Mutating a nanobody against a CVNH domain-containing protein

An aspartate in a loop of the target was the most distinctive residue of the modelled site, with basic and aromatic side chains of the binder gathered around it. The target was a CVNH domain-containing protein from Rhodobacterales, and the binder was a nanobody. All structures and effects on binding were computed rather than measured.

Target sequence: MQRIAMVLFAALAGSAHADGFGFETPSGNIYCNGHLQGGAVVSCSIVVRNGPVARPKPASCAGTWGHSFTVSETGPARMECLGKPPRRVGYTDKAPYGVTGEFGRITCQSERTGFQCRNASGHGFFLSRRKQTLF

Starting nanobody sequence: QVQLQESGGGLVQAGGSLRLSCAASGSIGGVHRVDWDRQAPGKQRELVATIYSSGIKLYADSVKGRFTISRDNAKNTVYLQMNSLKPEDTAVYYCNAAFPITADEYEHYWGQGTQVTVSS

The predicted pose of the binder on its target:
């Protein structure tokens, strides 16, 4: 799975957006992708974690839980059920520590302490090895 | 190849504004991203702002809310609007453009820099 191509290939099941993206935190332990066209969406996954999950695993999730989080421009963020544990992707684009990114009406901040996204409704998530929250 | 030329630097009082331009000799339509970096004497070069071809924008937390990056494809120019300037913003400002070679390799082009000096 290629860095930029992951977004394009992830859109192959439906319409591909020209504005697809992918990036990772400097260590590569957290990576994100999504699109801007049709309303921004940011999905982030953490590979290695050792803290509690933000929400209990639902009975409907037969797979991996606690690793993937998605937020749109409005409304609550959500956790995703994955078929397999996430693996490092190796995106070329980085979110350096001390940087804020604007993805439509979603803002994401990269800090040594963790990675956070927040939408226009004030909802989002915070991810680090030891802590994760939905808010 | 693409050549980049920064302009718009100068001396300004604290609280003032400047607009930097990064003009390209060729089309920037195929660019992946354009960065503004800055370097003050004795300091490491730091990222100030980025604009991606997708329209995603990044800002260093030290400038967020004060600086705005934008591009004008018809003029092959990327701008950095700098408002509410502080003495700490004093630096040489550089633009650089990354053009894709492959899916995960980029060729980088750099300008020569423009000095910004903010007096207190």
């Amino acid at each position: 799975m290629q860095r930029i191509a992951m977004v394009l290939f992830a859109a192959l099941a439906g319409s591909a957006h020209a504005d697809g993206f992918g990036f990772e935190t400097p260590s590569g332990n957290i990576y994100c992708n999504g699109h801007l066209q049709g309303g921004a969406v940011v999905s982030c996954s953490i590979v290695v974690r050792n803290g509690p999950v933000a929400r209990p695993k639902p009975a409907s999730c037969a797979g991996t839980w606690g690793h993937s989080f998605t937020v749109s421009e409005t409304g609550p963020a959500r956790m995703e059920c994955l078929g397999k544990p996430p693996r490092r992707v190796g995106y070329t684009d980085k979110a350096p520590y001390g940087v804020t990114g604007e993805f439509g009406r979603i803002t994401c901040q990269s800090e040594r302490t963790g990675f956070q996204c927040r939408n226009a409704s004030g909802h989002g998530f915070f991810l680090s090895r030891r802590k994760q929250t939905l808010f | 190849q693409v050549q980049l030329q920064e302009s718009g630097g100068g001396l300004v009082q604290a609280g003032g504004s400047l607009r930097l331009s990064c003009a390209a000799s060729g089309s920037i339509g195929g660019v992946h991203r354009v960065d503004w970096d800055r370097q003050a004497p004795g300091k490491q070069r730091e990222l100030v702002a980025t604009i991606y071809s997708s329209g995603i924008k990044l800002y260093a937390d030290s400038v967020k809310g004060r600086f705005t990056i934008s591009r004008d494809n018809a003029k092959n120019t990327v701008y950095l609007q700098m408002n509410s300037l502080k003495p700490e913003d004093t630096a040489v400002y550089y633009c650089n453009a990354a053009f894709p070679i492959t899916a995960d390799e980029y060729e980088h082009y750099w300008g020569q820099g423009t000095q910004v000096t903010v007096s207190s």

Numbering ran sequentially along each chain, not by an antibody scheme. The aspartate, target D93, formed a hydrogen bond with binder H32 and a salt bridge with binder R33, both in the CDR1 loop, while binder Y52 in CDR2 rested against it. Binder K57, Y59 and D61 made backbone hydrogen bonds with E102, T100 and G98, respectively, along a target strand. Each trial mutated the incumbent, meaning the best nanobody so far.

Trial 1 combined I56L in CDR2 with D104N in CDR3. Against the target, the pair made for a far worse predicted binder. Binder I56 had sat against a hydrophobic patch of target F21, L36 and F103, while D104 only grazed target T92. The variant could not be placed reliably. Leucine branches differently from isoleucine and may have fitted the patch poorly, but the lost charge at 104 could not be excluded as a cause.

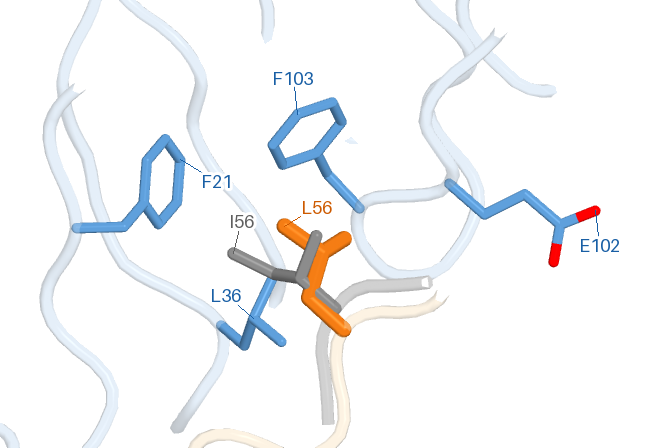
I56L laid onto the earlier pose near target F21, L36 and F103, with the old side chain gray, the new one orange and target residues blue. Dashes in these pictures mark polar contacts in a single prediction; only those that persist from model to model count as bonds in the text.

Trial 2 paired L58T in CDR2 with D104Q. Of the incumbent and this variant, the better predicted binder was the incumbent, by far. Binder L58 had leaned on target V99, and the variant had no dependable pose. Threonine puts a hydroxyl into a nonpolar contact, a plausible cost, though this trial could not separate the mutations.

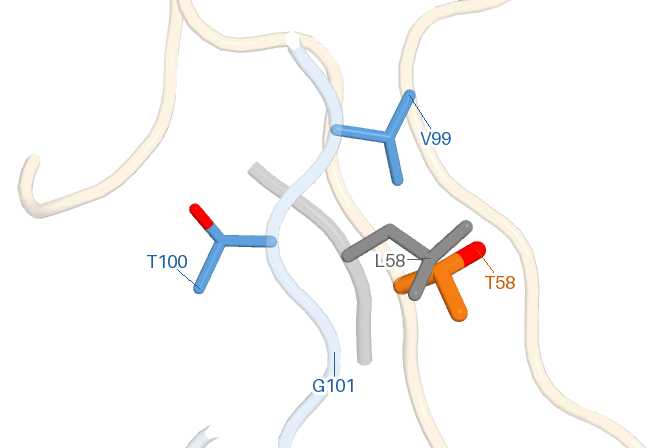
L58T beside target V99, T100 and G101.

Trial 3 made L58V alone. As far as predicted binding went, it was about neutral, and the incumbent stayed. Valine kept leucine's contact with target V99, suggesting that a shorter hydrocarbon side chain sufficed.

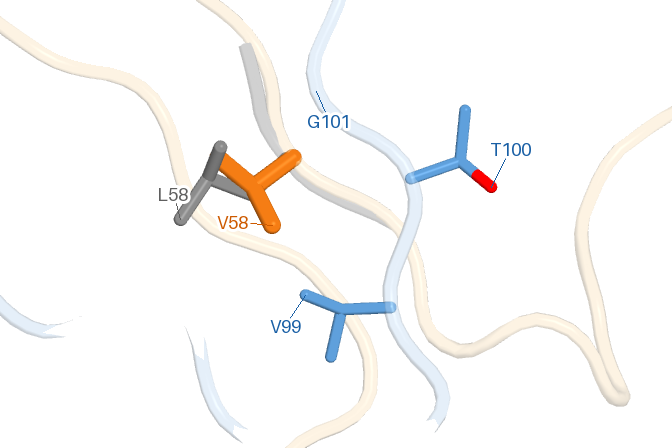
L58V beside target V99, T100 and G101.

Trial 4 introduced G55Q in CDR2 and D104E, which appeared to impair modelled binding. Before and after, binder position 55 only brushed target L36, and position 104 target T92. These contacts did not explain the loss.

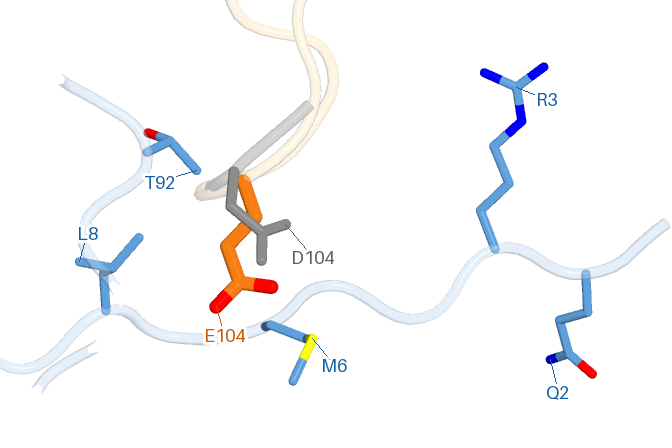
D104E with target Q2, R3, M6, L8 and T92.

Trial 5 combined S54G in CDR2 with Y106R in CDR3. The calculations indicated that they strongly disfavored complex formation. Binder S54 had skimmed target D19 and L36, and Y106 had lain against target T92. No credible pose remained. Trading an aromatic ring for a flexible cation may have spoiled that packing, or glycine may have loosened CDR2.

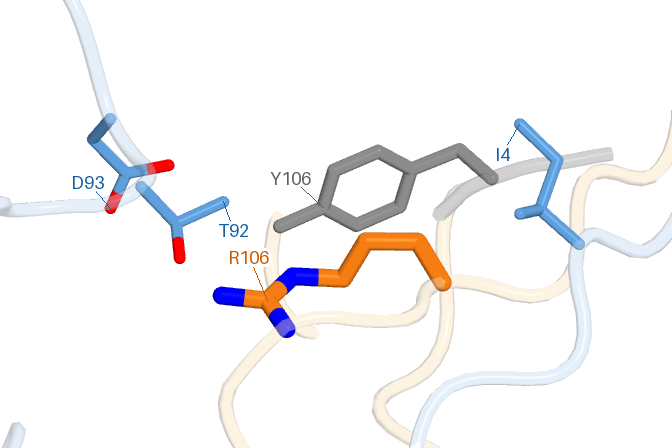
Y106R with target I4, T92 and D93.

Trial 6 made L58T by itself, which gave a far worse predicted binder, again with no trustworthy placement. This mutation was therefore enough to produce a loss like that in trial 2. Threonine and the tolerated valine have nearly the same shape, with a hydroxyl in place of a methyl, so polarity beside target V99 was the likely problem.

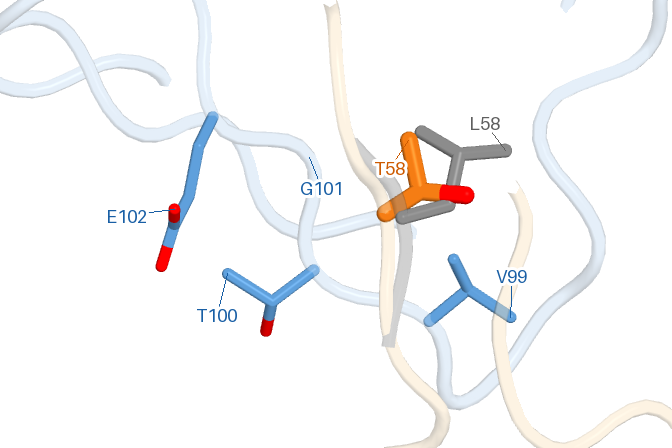
L58T laid onto the earlier pose, with target V99, T100, G101 and E102.

Trial 7 paired Y52V with G55E. Between variant and incumbent, the prediction heavily favored the incumbent. The mutations removed the ring beside target D93 and added a charge near hydrophobic target L36. Either could have hurt, and the variant's position was too uncertain to show new contacts.

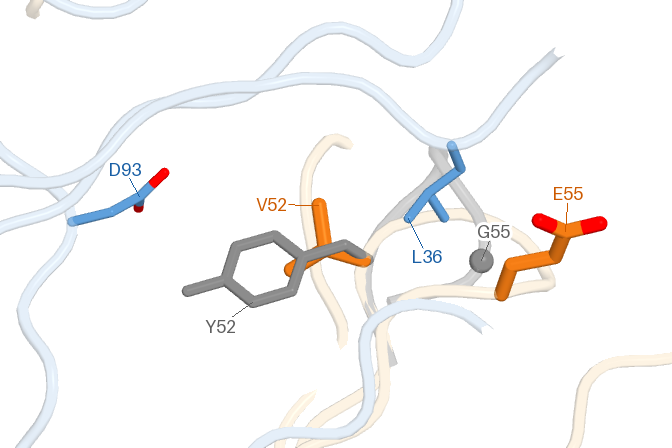
G55E and Y52V laid onto the earlier pose, with target L36 and D93.

Trial 8 combined Y52F with A103P in CDR3. For predicted binding, the pair was beneficial, and both entered the incumbent. Binder F52 still rested against target D93 without tyrosine's hydroxyl, position 103 had no persistent target contact in either form, and the pose shifted. The ring may have settled better, or proline may have stiffened CDR3, but neither could be credited alone.

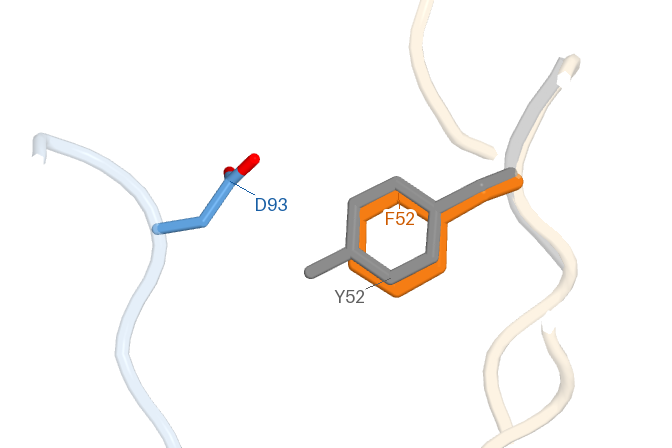
Y52F beside target D93.

Trial 9 introduced S54G and D104Y, which appeared to weaken computed binding. Binder position 54 lost its faint contact with target D19 while still brushing target L36, and Y104 no longer reached target T92 consistently. Such marginal contacts explained little, although glycine's flexibility was again a possible cost.

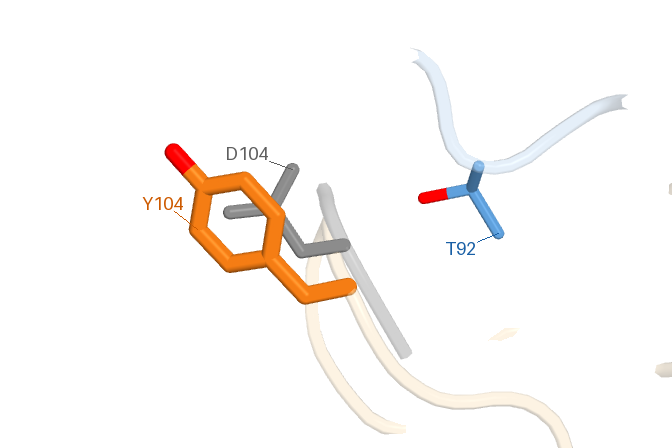
D104Y with target T92.

Trial 10 made L58Y and Y59F in CDR2. The calculations indicated that they disfavored complex formation. Binder Y58 touched target G101 as well as V99, while F59 preserved the backbone bond to target T100 and the packing against target E102. The pose shifted, perhaps to accommodate the bulkier residue at 58, though the lost hydroxyl at 59 could also have mattered. An added contact was no guarantee of a gain.

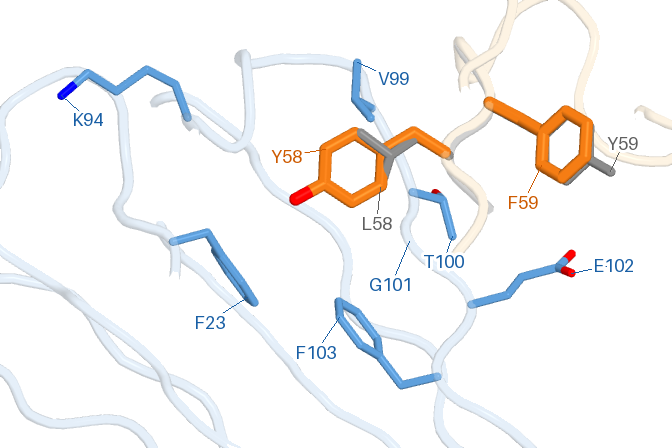
L58Y and Y59F with target F23, K94 and V99 through F103.

Trial 11 made R33F, which yielded a far worse predicted binder. Arginine had formed the salt bridge with target D93, and the variant found no convincing pose. Phenylalanine offers a carboxylate neither positive charge nor side-chain hydrogen bonds, so the bridge was probably an anchor.

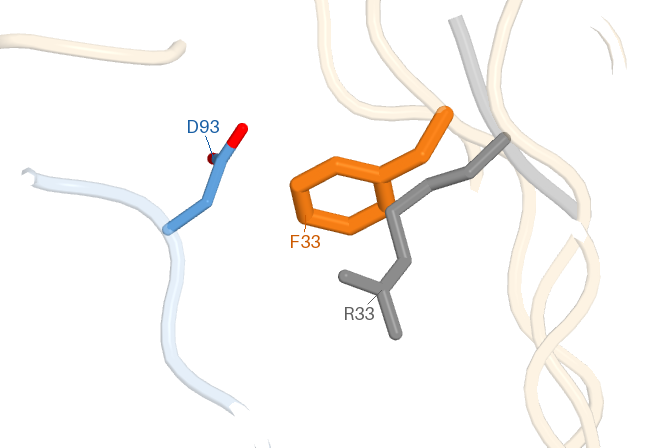
R33F beside target D93.

Trial 12 made I56P. Of the two designs, the better predicted binder was the variant, which became the incumbent. Proline met the same target residues as isoleucine, F21, L36 and F103, so its partners alone did not explain the gain. Its ring restricts the backbone and may have held CDR2 in a suitable shape while still offering a nonpolar surface.

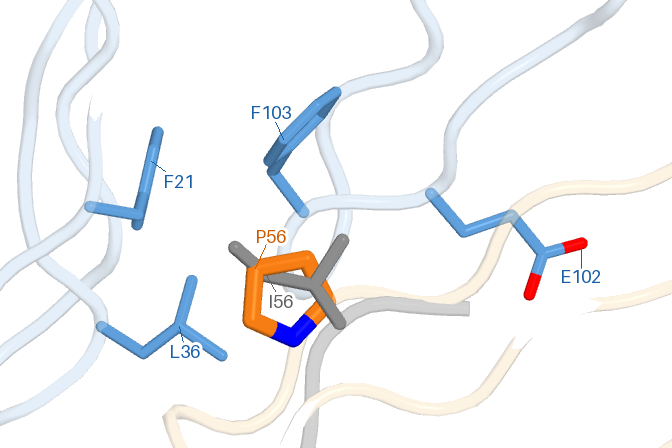
I56P with target F21, L36, E102 and F103.

Trial 13 made F52S. As far as predicted binding went, it was severely detrimental. Phenylalanine had lain against target D93, whereas serine made no lasting target contact. This single mutation suggested that position 52 needed a large side chain to reach the target loop, consistent with trial 7.

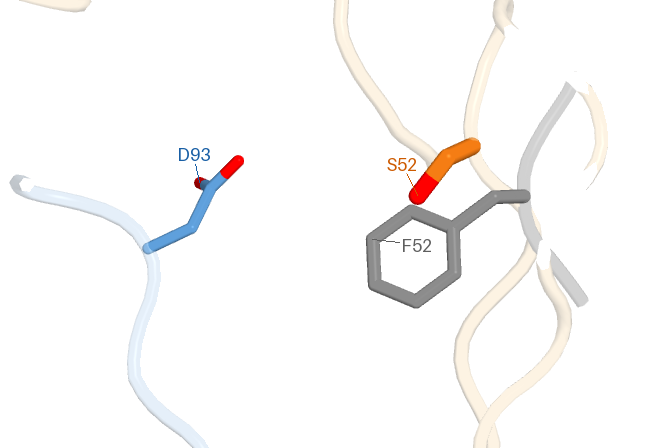
F52S with target D93.

Trial 14 combined S54T and D104R. They appeared to improve modelled binding, and both were carried forward. Binder position 54 still only skimmed target G20, F21 and L36, and position 104 target T92, so the contacts gave no clear reason. Replacing a negative charge with a positive one may have suited the loop bearing target D93, but threonine's share was unknown.

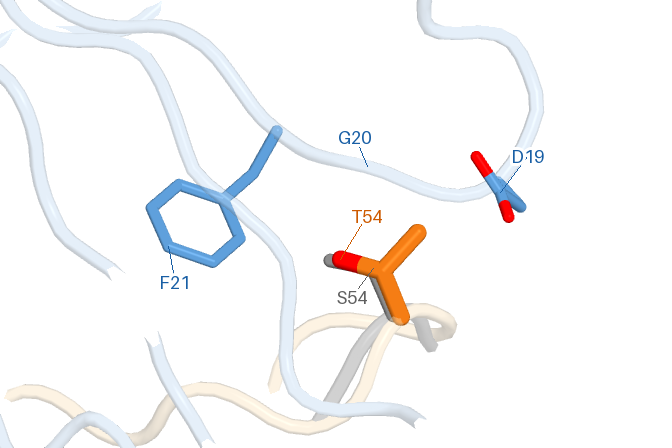
S54T with target D19, G20 and F21.

Trial 15 made L58V in the updated incumbent. The calculations indicated that it was roughly neutral toward complex formation, and it was not kept. As in trial 3, either aliphatic side chain sat against target V99, so this tolerance had survived the intervening mutations.

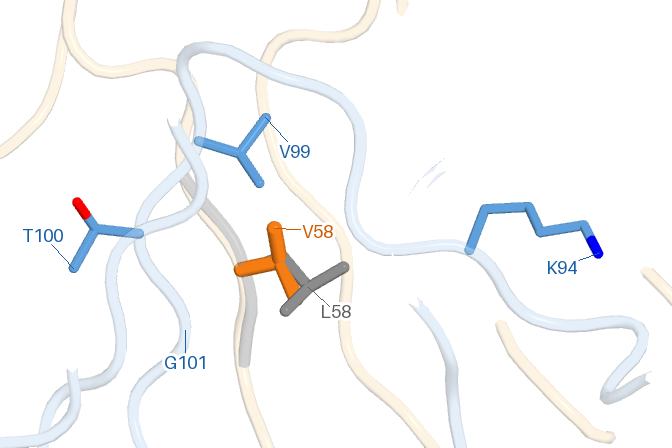
L58V with target K94, V99, T100 and G101.

Trial 16 restored two starting residues through P56I and R104D, making for a worse predicted binder. Both positions kept their target partners. Elsewhere, in the binder's framework, D61 lost its hydrogen bond to the backbone of target T100, and K64 lost a salt bridge that it had by then formed with target E102. The mutations may thus have acted at a distance, by subtly changing how the nanobody sat.

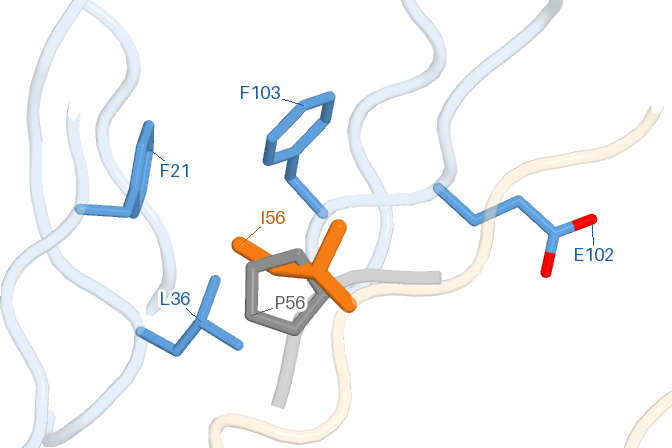
P56I with target F21, L36, E102 and F103.

Trial 17 paired F52G with Y59R. Of the two designs, the incumbent was much the better predicted binder. The rings of binder F52 and Y59 had rested on target D93 and E102, respectively, and the variant could not be positioned with confidence. Given trial 13, losing the ring at 52 was a likely cause, which left the arginine's effect unresolved.

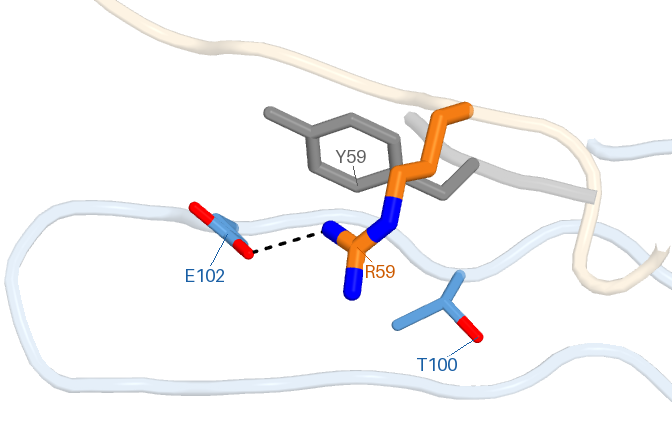
Y59R with target T100 and E102.

Trial 18 combined P56V and L58I. For computed binding, they were detrimental. Binder V56 still met target F21, L36 and F103, and I58 still met target V99, leaving no lost contact to blame. Giving up proline's rigidity would fit trial 12, though L58I was never tested alone.

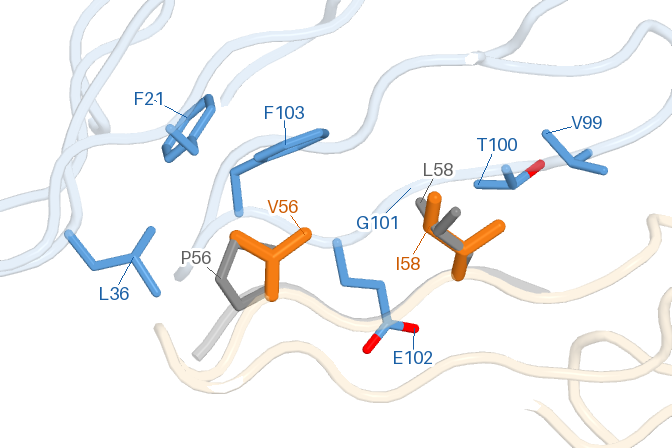
P56V and L58I with target F21, L36 and V99 through F103.

The best design overall came from trial 14. It carried Y52F, S54T, I56P, A103P and D104R, had a confidently modelled interface, and was predicted to bind far better than the starting nanobody.

Final nanobody sequence: QVQLQESGGGLVQAGGSLRLSCAASGSIGGVHRVDWDRQAPGKQRELVATIFSTGPKLYADSVKGRFTISRDNAKNTVYLQMNSLKPEDTAVYYCNAAFPITPREYEHYWGQGTQVTVSS

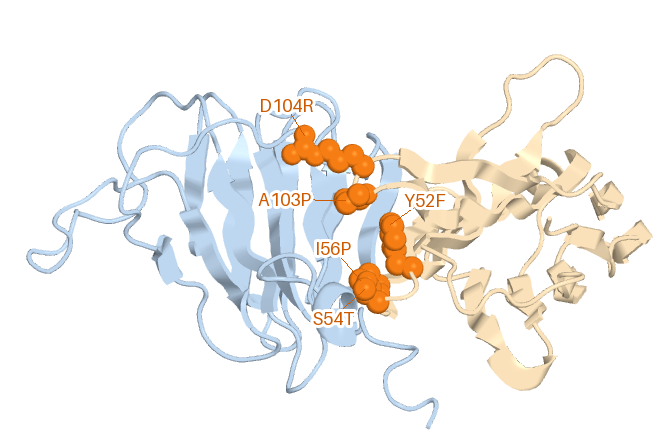
The whole final complex, with the target pale blue, the binder pale orange and side chains that differ from the start as orange spheres.

Taken together, the predictions favored a binder that enclosed target D93 while pairing with the target strand from G98 to E102. Around the aspartate, they favored arginine at binder position 33 and an aromatic ring at 52, alongside H32, which was never varied. Along the strand, the best design retained the backbone bonds of binder K57, Y59 and D61 and had a salt bridge from K64 to target E102, though none of these was tested in isolation.

At the nonpolar contacts, the predictions favored proline at binder position 56, against target F21, L36 and F103, and leucine or valine at 58, against target V99. Binder T54, P103 and R104 were peripheral and were supported only as members of pairs. The clearest things to avoid, by these predictions, were losing the arginine at 33, shrinking the ring at 52 to a small side chain, and placing polar threonine at 58.